# A nanobody against a DUF2508 family protein

The nanobody covered a mostly helical surface on a DUF2508 family protein from Eubacteriales, taking in two helical stretches, the loop between them and part of the C-terminal tail. Exposed hydrophobic side chains lay among charged and polar ones. All structures and binding effects described here were computed and would need testing at the bench.

Target sequence: MMEHTDANKHVLKLSEEKQHEHLLDEIKEVSRLLACNRQWFELESNQDMIEACIYEDRALQARYRHLLDVAKQQGIAVPPFETYF

Starting nanobody: QVQLVESGGGSVQAGGSLRLSCAASGKTDSIQPFGWFRQAPGKEREGVAALFKGSGSTYYADSVKGRFTVSLDNAKNTVYLQMNSLKPEDTALYYCAAFVNFGEYGSPEGAKVYWGQGTQVTVSA

Co-folded model of the target and the binder:
């Protein structure tokens, strides 16, 4: 028979809340990075650097989709935001 | 708000080296990517080197690959451009740029670009 204390349940809940906050912070960070990369793309005139912006954008989008999948699996709501591309 | 202070420009003979610095202050926790741009007389301003926070990667214009290196000192919020084997074609006004979005999830309204005043690099044949 497994025993639980109120202290153990409290610690587990706080750990879960901390993990959820970290995930949301990561999603916010990637969202801002996507926006900054797209600003750079619009100002850039060097073809090699334009190509770099495109590769970075694709990498960030893949990371963003992964983070959204993780949030969905954990039942964490993520506010919608506009995609610039 | 972010303030960028550039230094390290000057005159050098072809084959020489210079190191540019760009120190960032203010709300720097939102800054990435950092980049270096240059503009020569009669030409469009062009990107030279970038350090992307997302991937941790650096990228360079083909004209400077193998000669220039961008790096970041996180403790000082300072980005550097080490320029080796300089050529007369590298003569330009060099700008540091910081791209920032202050929106919680990124937004057009939160989008800002901060520029340094520019530092002149002149390479004599």
């Amino acid at each position: 028979m497994m025993e639980h204390t109120d202290a153990n349940k409290h610690v587990l809940k706080l750990s879960e809340e901390k993990q959820h906050e970290h995930l949301l912070d990561e999603i916010k960070e990637v969202s801002r990075l996507l926006a900054c990369n797209r600003q750079w793309f619009e100002l850039e005139s060097n073809q090699d650097m334009i190509e770099a912006c495109i590769y970075e954008d694709r990498a960030l989008q893949a990371r963003y989709r992964h983070l959204l999948d993780v949030a969905k699996q954990q039942g964490i709501a993520v506010p919608p935001f506009e995609t610039y591309f | 708000q972010v303030q960028l202070v550039e230094s390290g420009g000057g005159s050098v003979q072809a084959g020489g080296s210079l190191r540019l610095s760009c120190a960032a202050s203010g709300k720097t926790d939102s800054i990435q990517p950092f980049g270096w741009f240059r503009q020569a007389p009669g030409k469009e301003r062009e990107g030279v080197a970038a350090l992307f926070k997302g991937s941790g990667s650096t990228y360079y214009a083909d004209s400077v690959k193998g000669r220039f290196t961008v790096s970041l000192d996180n403790a000082k919020n300072t980005v550097y451009l080490q320029m080796n084997s300089l050529k007369p074609e590298d003569t330009a006004l060099y700008y540091c740029a910081a791209f920032v979005n202050f929106g919680e999830y990124g937004s057009p309204e939160g989008a800002k670009v901060y520029w340094g005043q520019g530092t002149q690099v002149t390479v004599s044949a």

Numbering is sequential along each chain, not by an antibody scheme. At the outset, CDR3 lay along the target from I27 to L43, CDR1 reached W40, CDR2 met W40, A52 and E56, and the framework contacted the target around E44 to D48. Each variant was made from, and compared with, the best design so far, called the parent sequence. Substitutions always refer to the nanobody.

## 1. P33I

P33 in CDR1 rested against the target's W40. With isoleucine there, the modelled interaction got stronger. I33 packed instead on target L33, C36 and N37, and the nanobody's F52 also reached that leucine. The branched side chain probably covered this largely nonpolar stretch of helix better than proline could. P33I was carried forward.

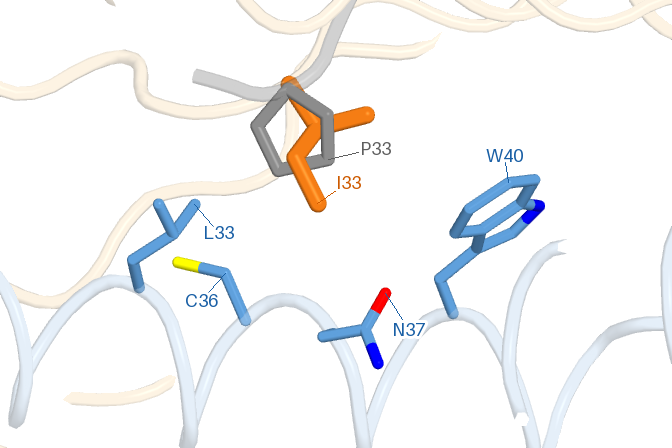
P33I near target L33, C36, N37 and W40, with the old side chain gray, the new one orange and target residues blue. These views use one predicted model apiece and draw its polar contacts as dashes; some don't hold up in repeat predictions, and the text doesn't count them.

## 2. S57R + Y105W

S57 in CDR2 only grazed target E56, while Y105 in CDR3 lay on target I27, K28 and P79. Predicted affinity was higher for the pair. R57 formed a salt bridge with E56, and W105 extended the tyrosine's contacts to target V78 and F81. Either charge pairing or wider hydrophobic coverage could have helped, and this variant could not separate them. Both entered the parent sequence.

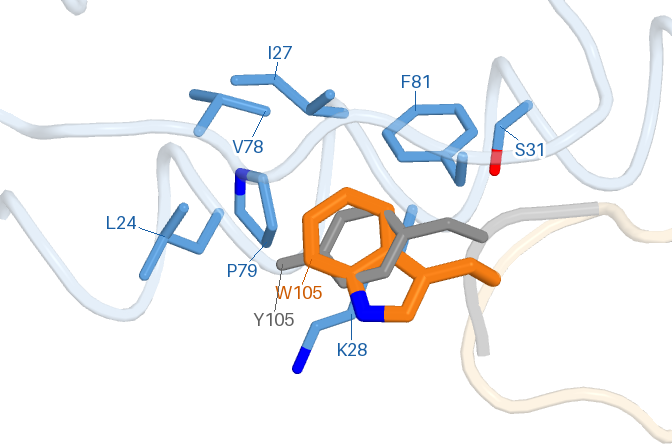
Y105W beside target I27, K28, V78, P79 and F81.

## 3. Q32Y

Q32 in CDR1 touched the target's C36. Replacing it with tyrosine strengthened the modelled interaction. The ring spread over target E29, R32, L33 and C36, with a hydrogen bond to E29. Tyrosine likely suited this spot because it offers a flat face for packing and a hydroxyl for the acidic edge. It was kept.

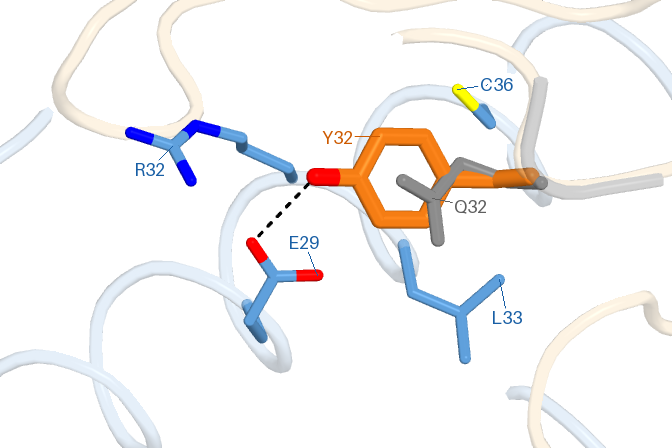
Q32Y with target E29, R32, L33 and C36.

## 4. Y32A

The same tyrosine, spanning target E29 to C36, was cut back to alanine. Predicted affinity was lower, and Y32 stayed. Alanine reached only C36 and lost the hydrogen bond to E29. Like glutamine, it left the neighboring helix surface uncovered, supporting the idea that the ring's reach mattered.

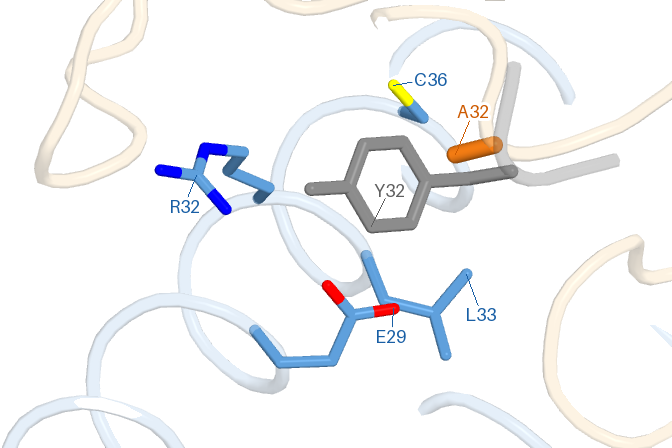
Y32A with target E29, R32, L33 and C36.

## 5. A111S

A111 in CDR3 sat against target A35 and Q39. Serine left the modelled interaction essentially unchanged. It only brushed A35, C36 and Q39, so the added hydroxyl apparently found no useful partner. The parent sequence kept alanine.

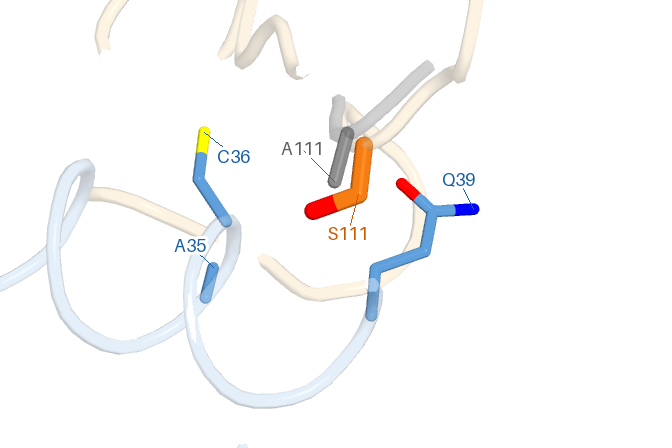
A111S near target A35, C36 and Q39.

## 6. G103N

G103 in CDR3 made a backbone hydrogen bond to the target's R32. With asparagine, predicted affinity was about the same. That bond survived, as it needs no particular side chain, and small gains and losses elsewhere seemed to cancel. The substitution was not adopted.

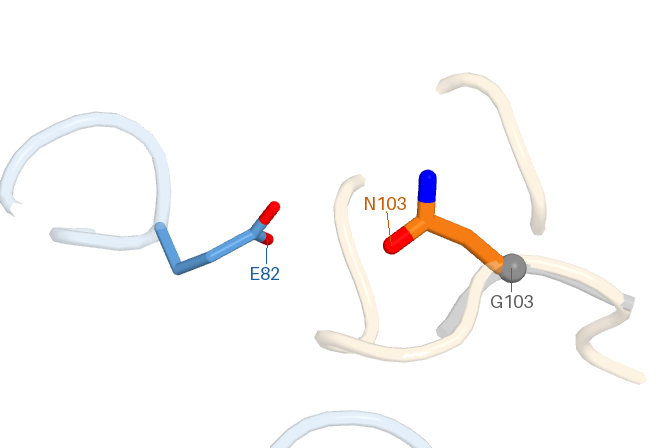
G103N shown with target E82.

## 7. F99Y + A111L

F99 in CDR3 nestled among target C36, Q39, W40 and L43, with A111 nearby on A35 and Q39. The modelled interaction became much weaker when both were replaced, and the pair was discarded.

The nanobody shifted on the target. Y99 lay on target W40 and M49 and hydrogen-bonded to target E44, while L111 took over contacts with Q39, W40 and L43. In CDR1, Y32 lost target E29 and I33 lost target L33. The hydroxyl, the bulkier leucine or both may have forced the move.

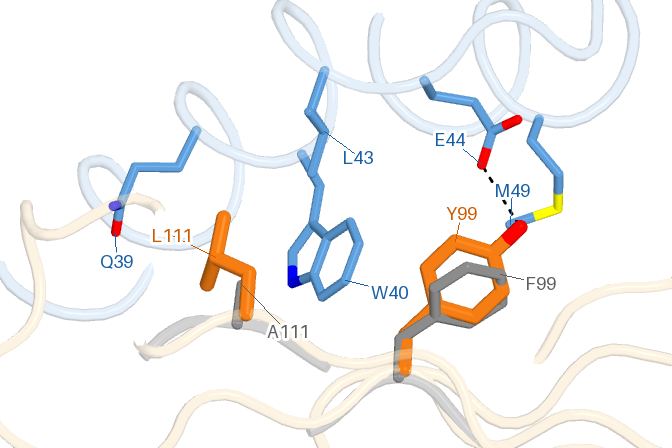
F99Y + A111L near target Q39, W40, L43, E44 and M49, with the old binder laid onto the new pose.

## 8. F99R

Here F99 alone was exchanged, putting arginine in place of the ring that met target C36, Q39, W40 and L43. Predicted affinity was far lower. No reliable binding arrangement emerged, so new contacts could not be read. A charged, flexible side chain was probably a poor match for this mostly hydrophobic patch. F99 remained.

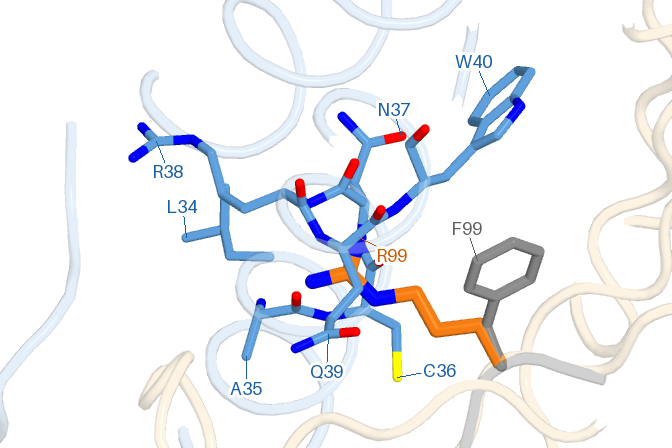
F99R laid onto the earlier design's pose, near target C36, N37, Q39 and W40.

## 9. F52K

F52 in CDR2 packed against target L33, W40 and E56. Lysine weakened the modelled interaction and was rejected. It still touched L33 and W40, and even added a hydrogen bond to target N37 and a salt bridge to E56. Those polar contacts apparently did not make up for losing a flat ring against the leucine and tryptophan.

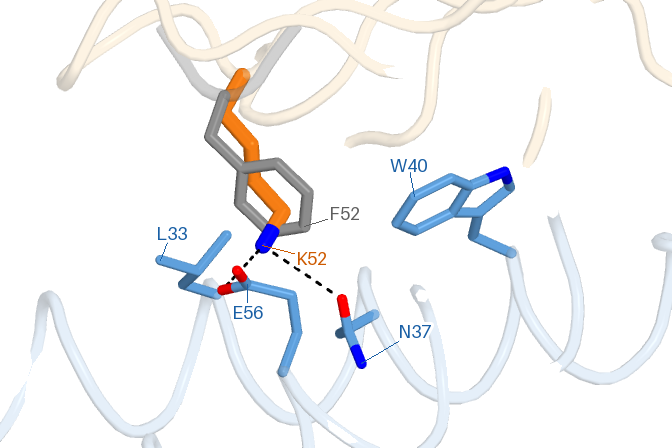
F52K among target L33, N37, W40 and E56.

## 10. Y32R + Y59K

The nanobody's Y32 covered target E29, R32, L33 and C36. Y59 in CDR2 lay across target M49, A52, Y55 and E56, hydrogen-bonding to the last. With both made basic, predicted affinity dropped sharply, and neither change was kept. The complex could not be modelled with confidence. Losing both aromatic surfaces was a plausible cause, despite the nearby glutamates, but each substitution's share was unknown.

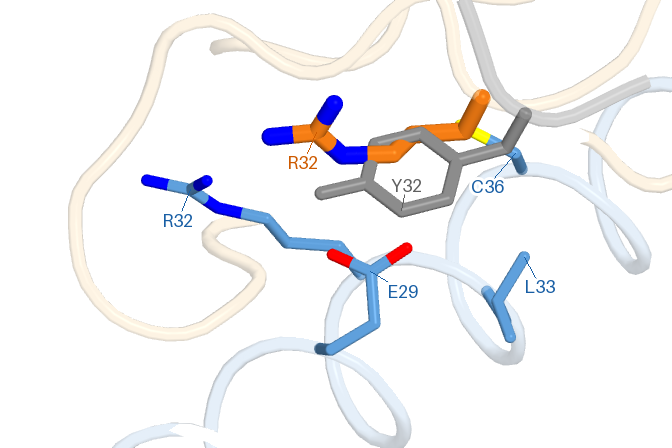
Y32R with target E29, R32, L33 and C36.

## 11. W105Q

W105 in CDR3 contacted target I27, K28, V78, P79 and F81. Glutamine made little difference to predicted affinity. Yet it only skimmed target K28, S31, R32 and E82, and the salt bridge from nanobody E104 to K28 disappeared. The contacts did not explain this tolerance, which suggested that the patch contributed less than its size implied. The parent sequence retained W105.

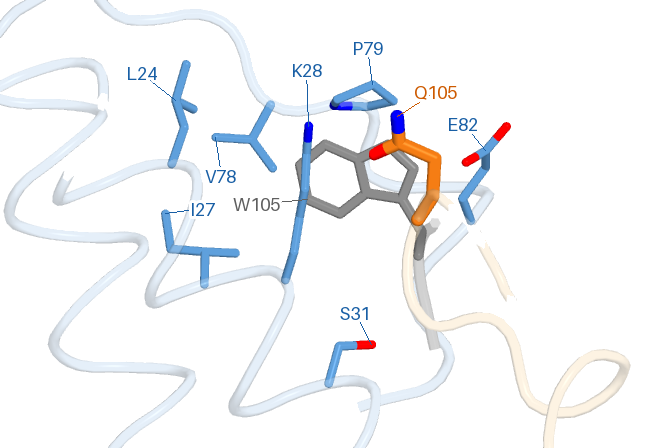
W105Q near target I27, K28, S31, P79 and E82.

## 12. V100F

V100 in CDR3 made only glancing contact with target C36. The modelled interaction was weaker with phenylalanine, so valine stayed. The ring gained no packing, and nanobody A111 lost its contact with target Q39. The extra bulk may have disturbed the loop, though the contacts gave no clear answer.

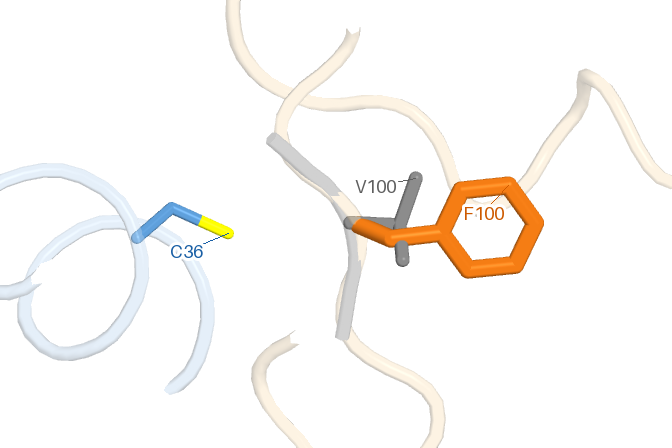
V100F beside target C36.

## 13. W105Y

W105, lying between target I27 and K28 and the tail around P79, was returned to the original tyrosine. Predicted affinity held roughly steady, and the parent sequence was left alone. Y105 kept I27, K28 and P79, lost V78 and F81, and made a backbone hydrogen bond to target S31. Since this reversal cost so little, S57R probably supplied most of the gain in variant 2.

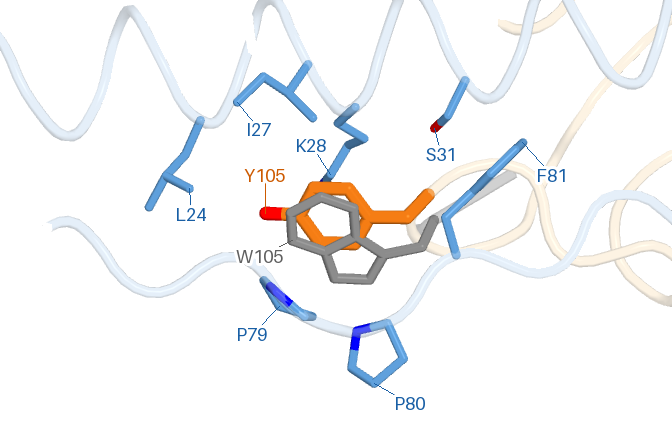
W105Y with target I27, K28, S31, P79 and F81.

## 14. F52W

F52, seated on target L33, W40 and E56, was enlarged to tryptophan. This lowered predicted affinity and was not carried forward. W52 touched target L33, N37 and E56 but no longer packed on W40. Together with the lysine result, this suggested that the site favored a ring of phenylalanine's size against W40.

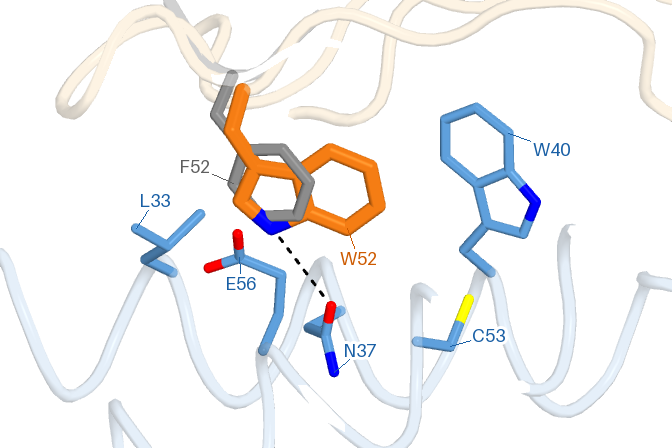
F52W among target L33, N37, W40 and E56.

## 15. P108I

P108 in CDR3 leaned on Y84 in the target's tail. With isoleucine, the modelled interaction was about as strong as before. I108 made only marginal contact with target Q39 and Y84, apparently finding no pocket to fill. Proline was retained.

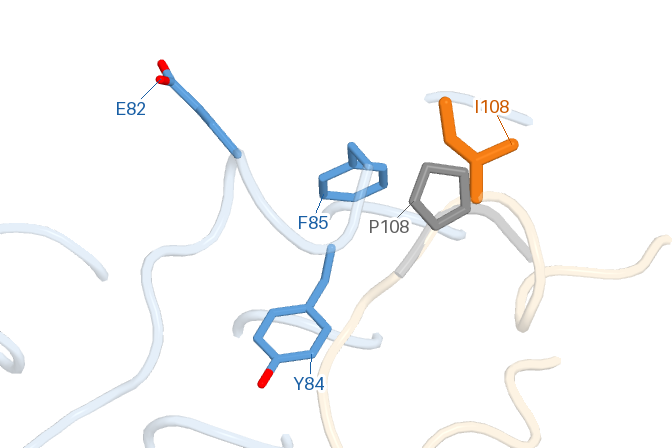
P108I near target E82, Y84 and F85.

## 16. P108D

The same proline, against target Y84, was changed to aspartate. Again predicted affinity hardly moved, and the parent sequence stood. D108 merely grazed target A35. Tolerance of both a hydrophobic and a charged residue pointed to a peripheral position.

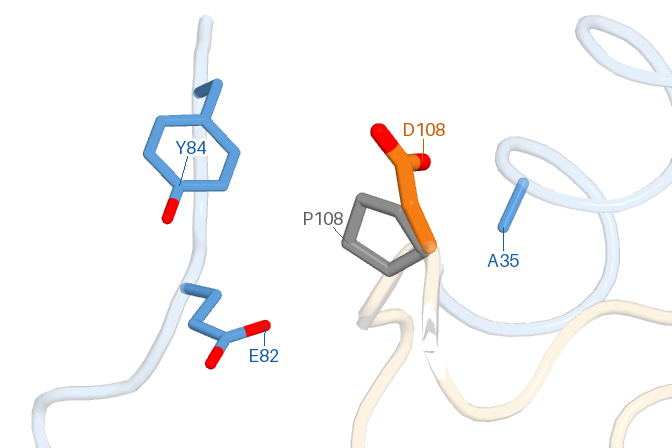
P108D near target A35, E82 and Y84.

## 17. I33Q

I33 in CDR1 packed on target L33, C36 and N37. Glutamine gave a weaker modelled interaction and was set aside. Like the original proline, it touched W40 instead, reinforcing the inference that hydrophobic coverage of target L33 and C36 was what counted here.

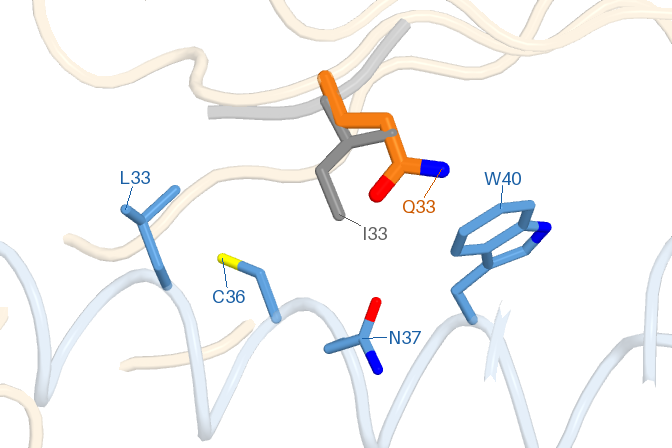
I33Q with target L33, C36, N37 and W40.

## The final design

The best design overall was variant 3, carrying Q32Y + P33I + S57R + Y105W. Its interface was modelled with confidence, and its predicted affinity was much higher than that of the starting nanobody.

Final nanobody: QVQLVESGGGSVQAGGSLRLSCAASGKTDSIYIFGWFRQAPGKEREGVAALFKGSGRTYYADSVKGRFTVSLDNAKNTVYLQMNSLKPEDTALYYCAAFVNFGEWGSPEGAKVYWGQGTQVTVSA

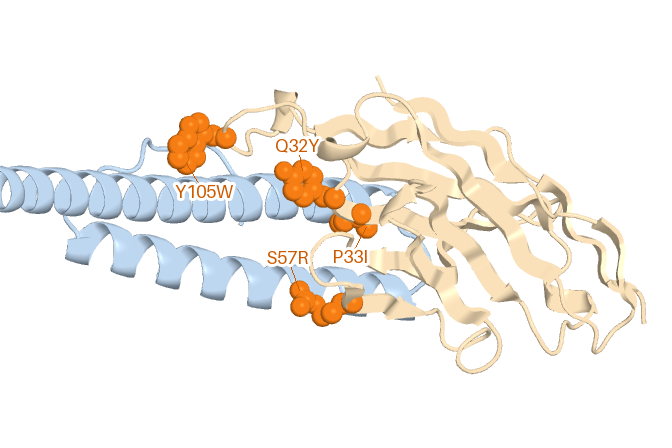
The final complex, with the target pale blue, the nanobody pale orange and side chains differing from the start as orange spheres.

## What this target wants from a binder

The predictions favored close aromatic and aliphatic packing along the target helix from E29 to L43. On the nanobody, that meant phenylalanine at 99 against target C36, W40 and L43, phenylalanine at 52 between target L33 and W40, isoleucine at 33 over target L33 and C36, and tyrosine at 32 reaching target E29. Arginine at 57, paired with target E56, probably helped too. Nanobody Y59 made broad contact but was never changed alone, and the framework contacts went untested.

Nanobody positions 103, 105, 108 and 111 tolerated the single substitutions tried, with no clear gain. The predictions argued against basic residues at 52 or 99, even where a salt bridge formed, against larger side chains at 52 or 100, and against giving up the packing at 32 and 33. The pairs F99Y + A111L and Y32R + Y59K were also strongly disfavored.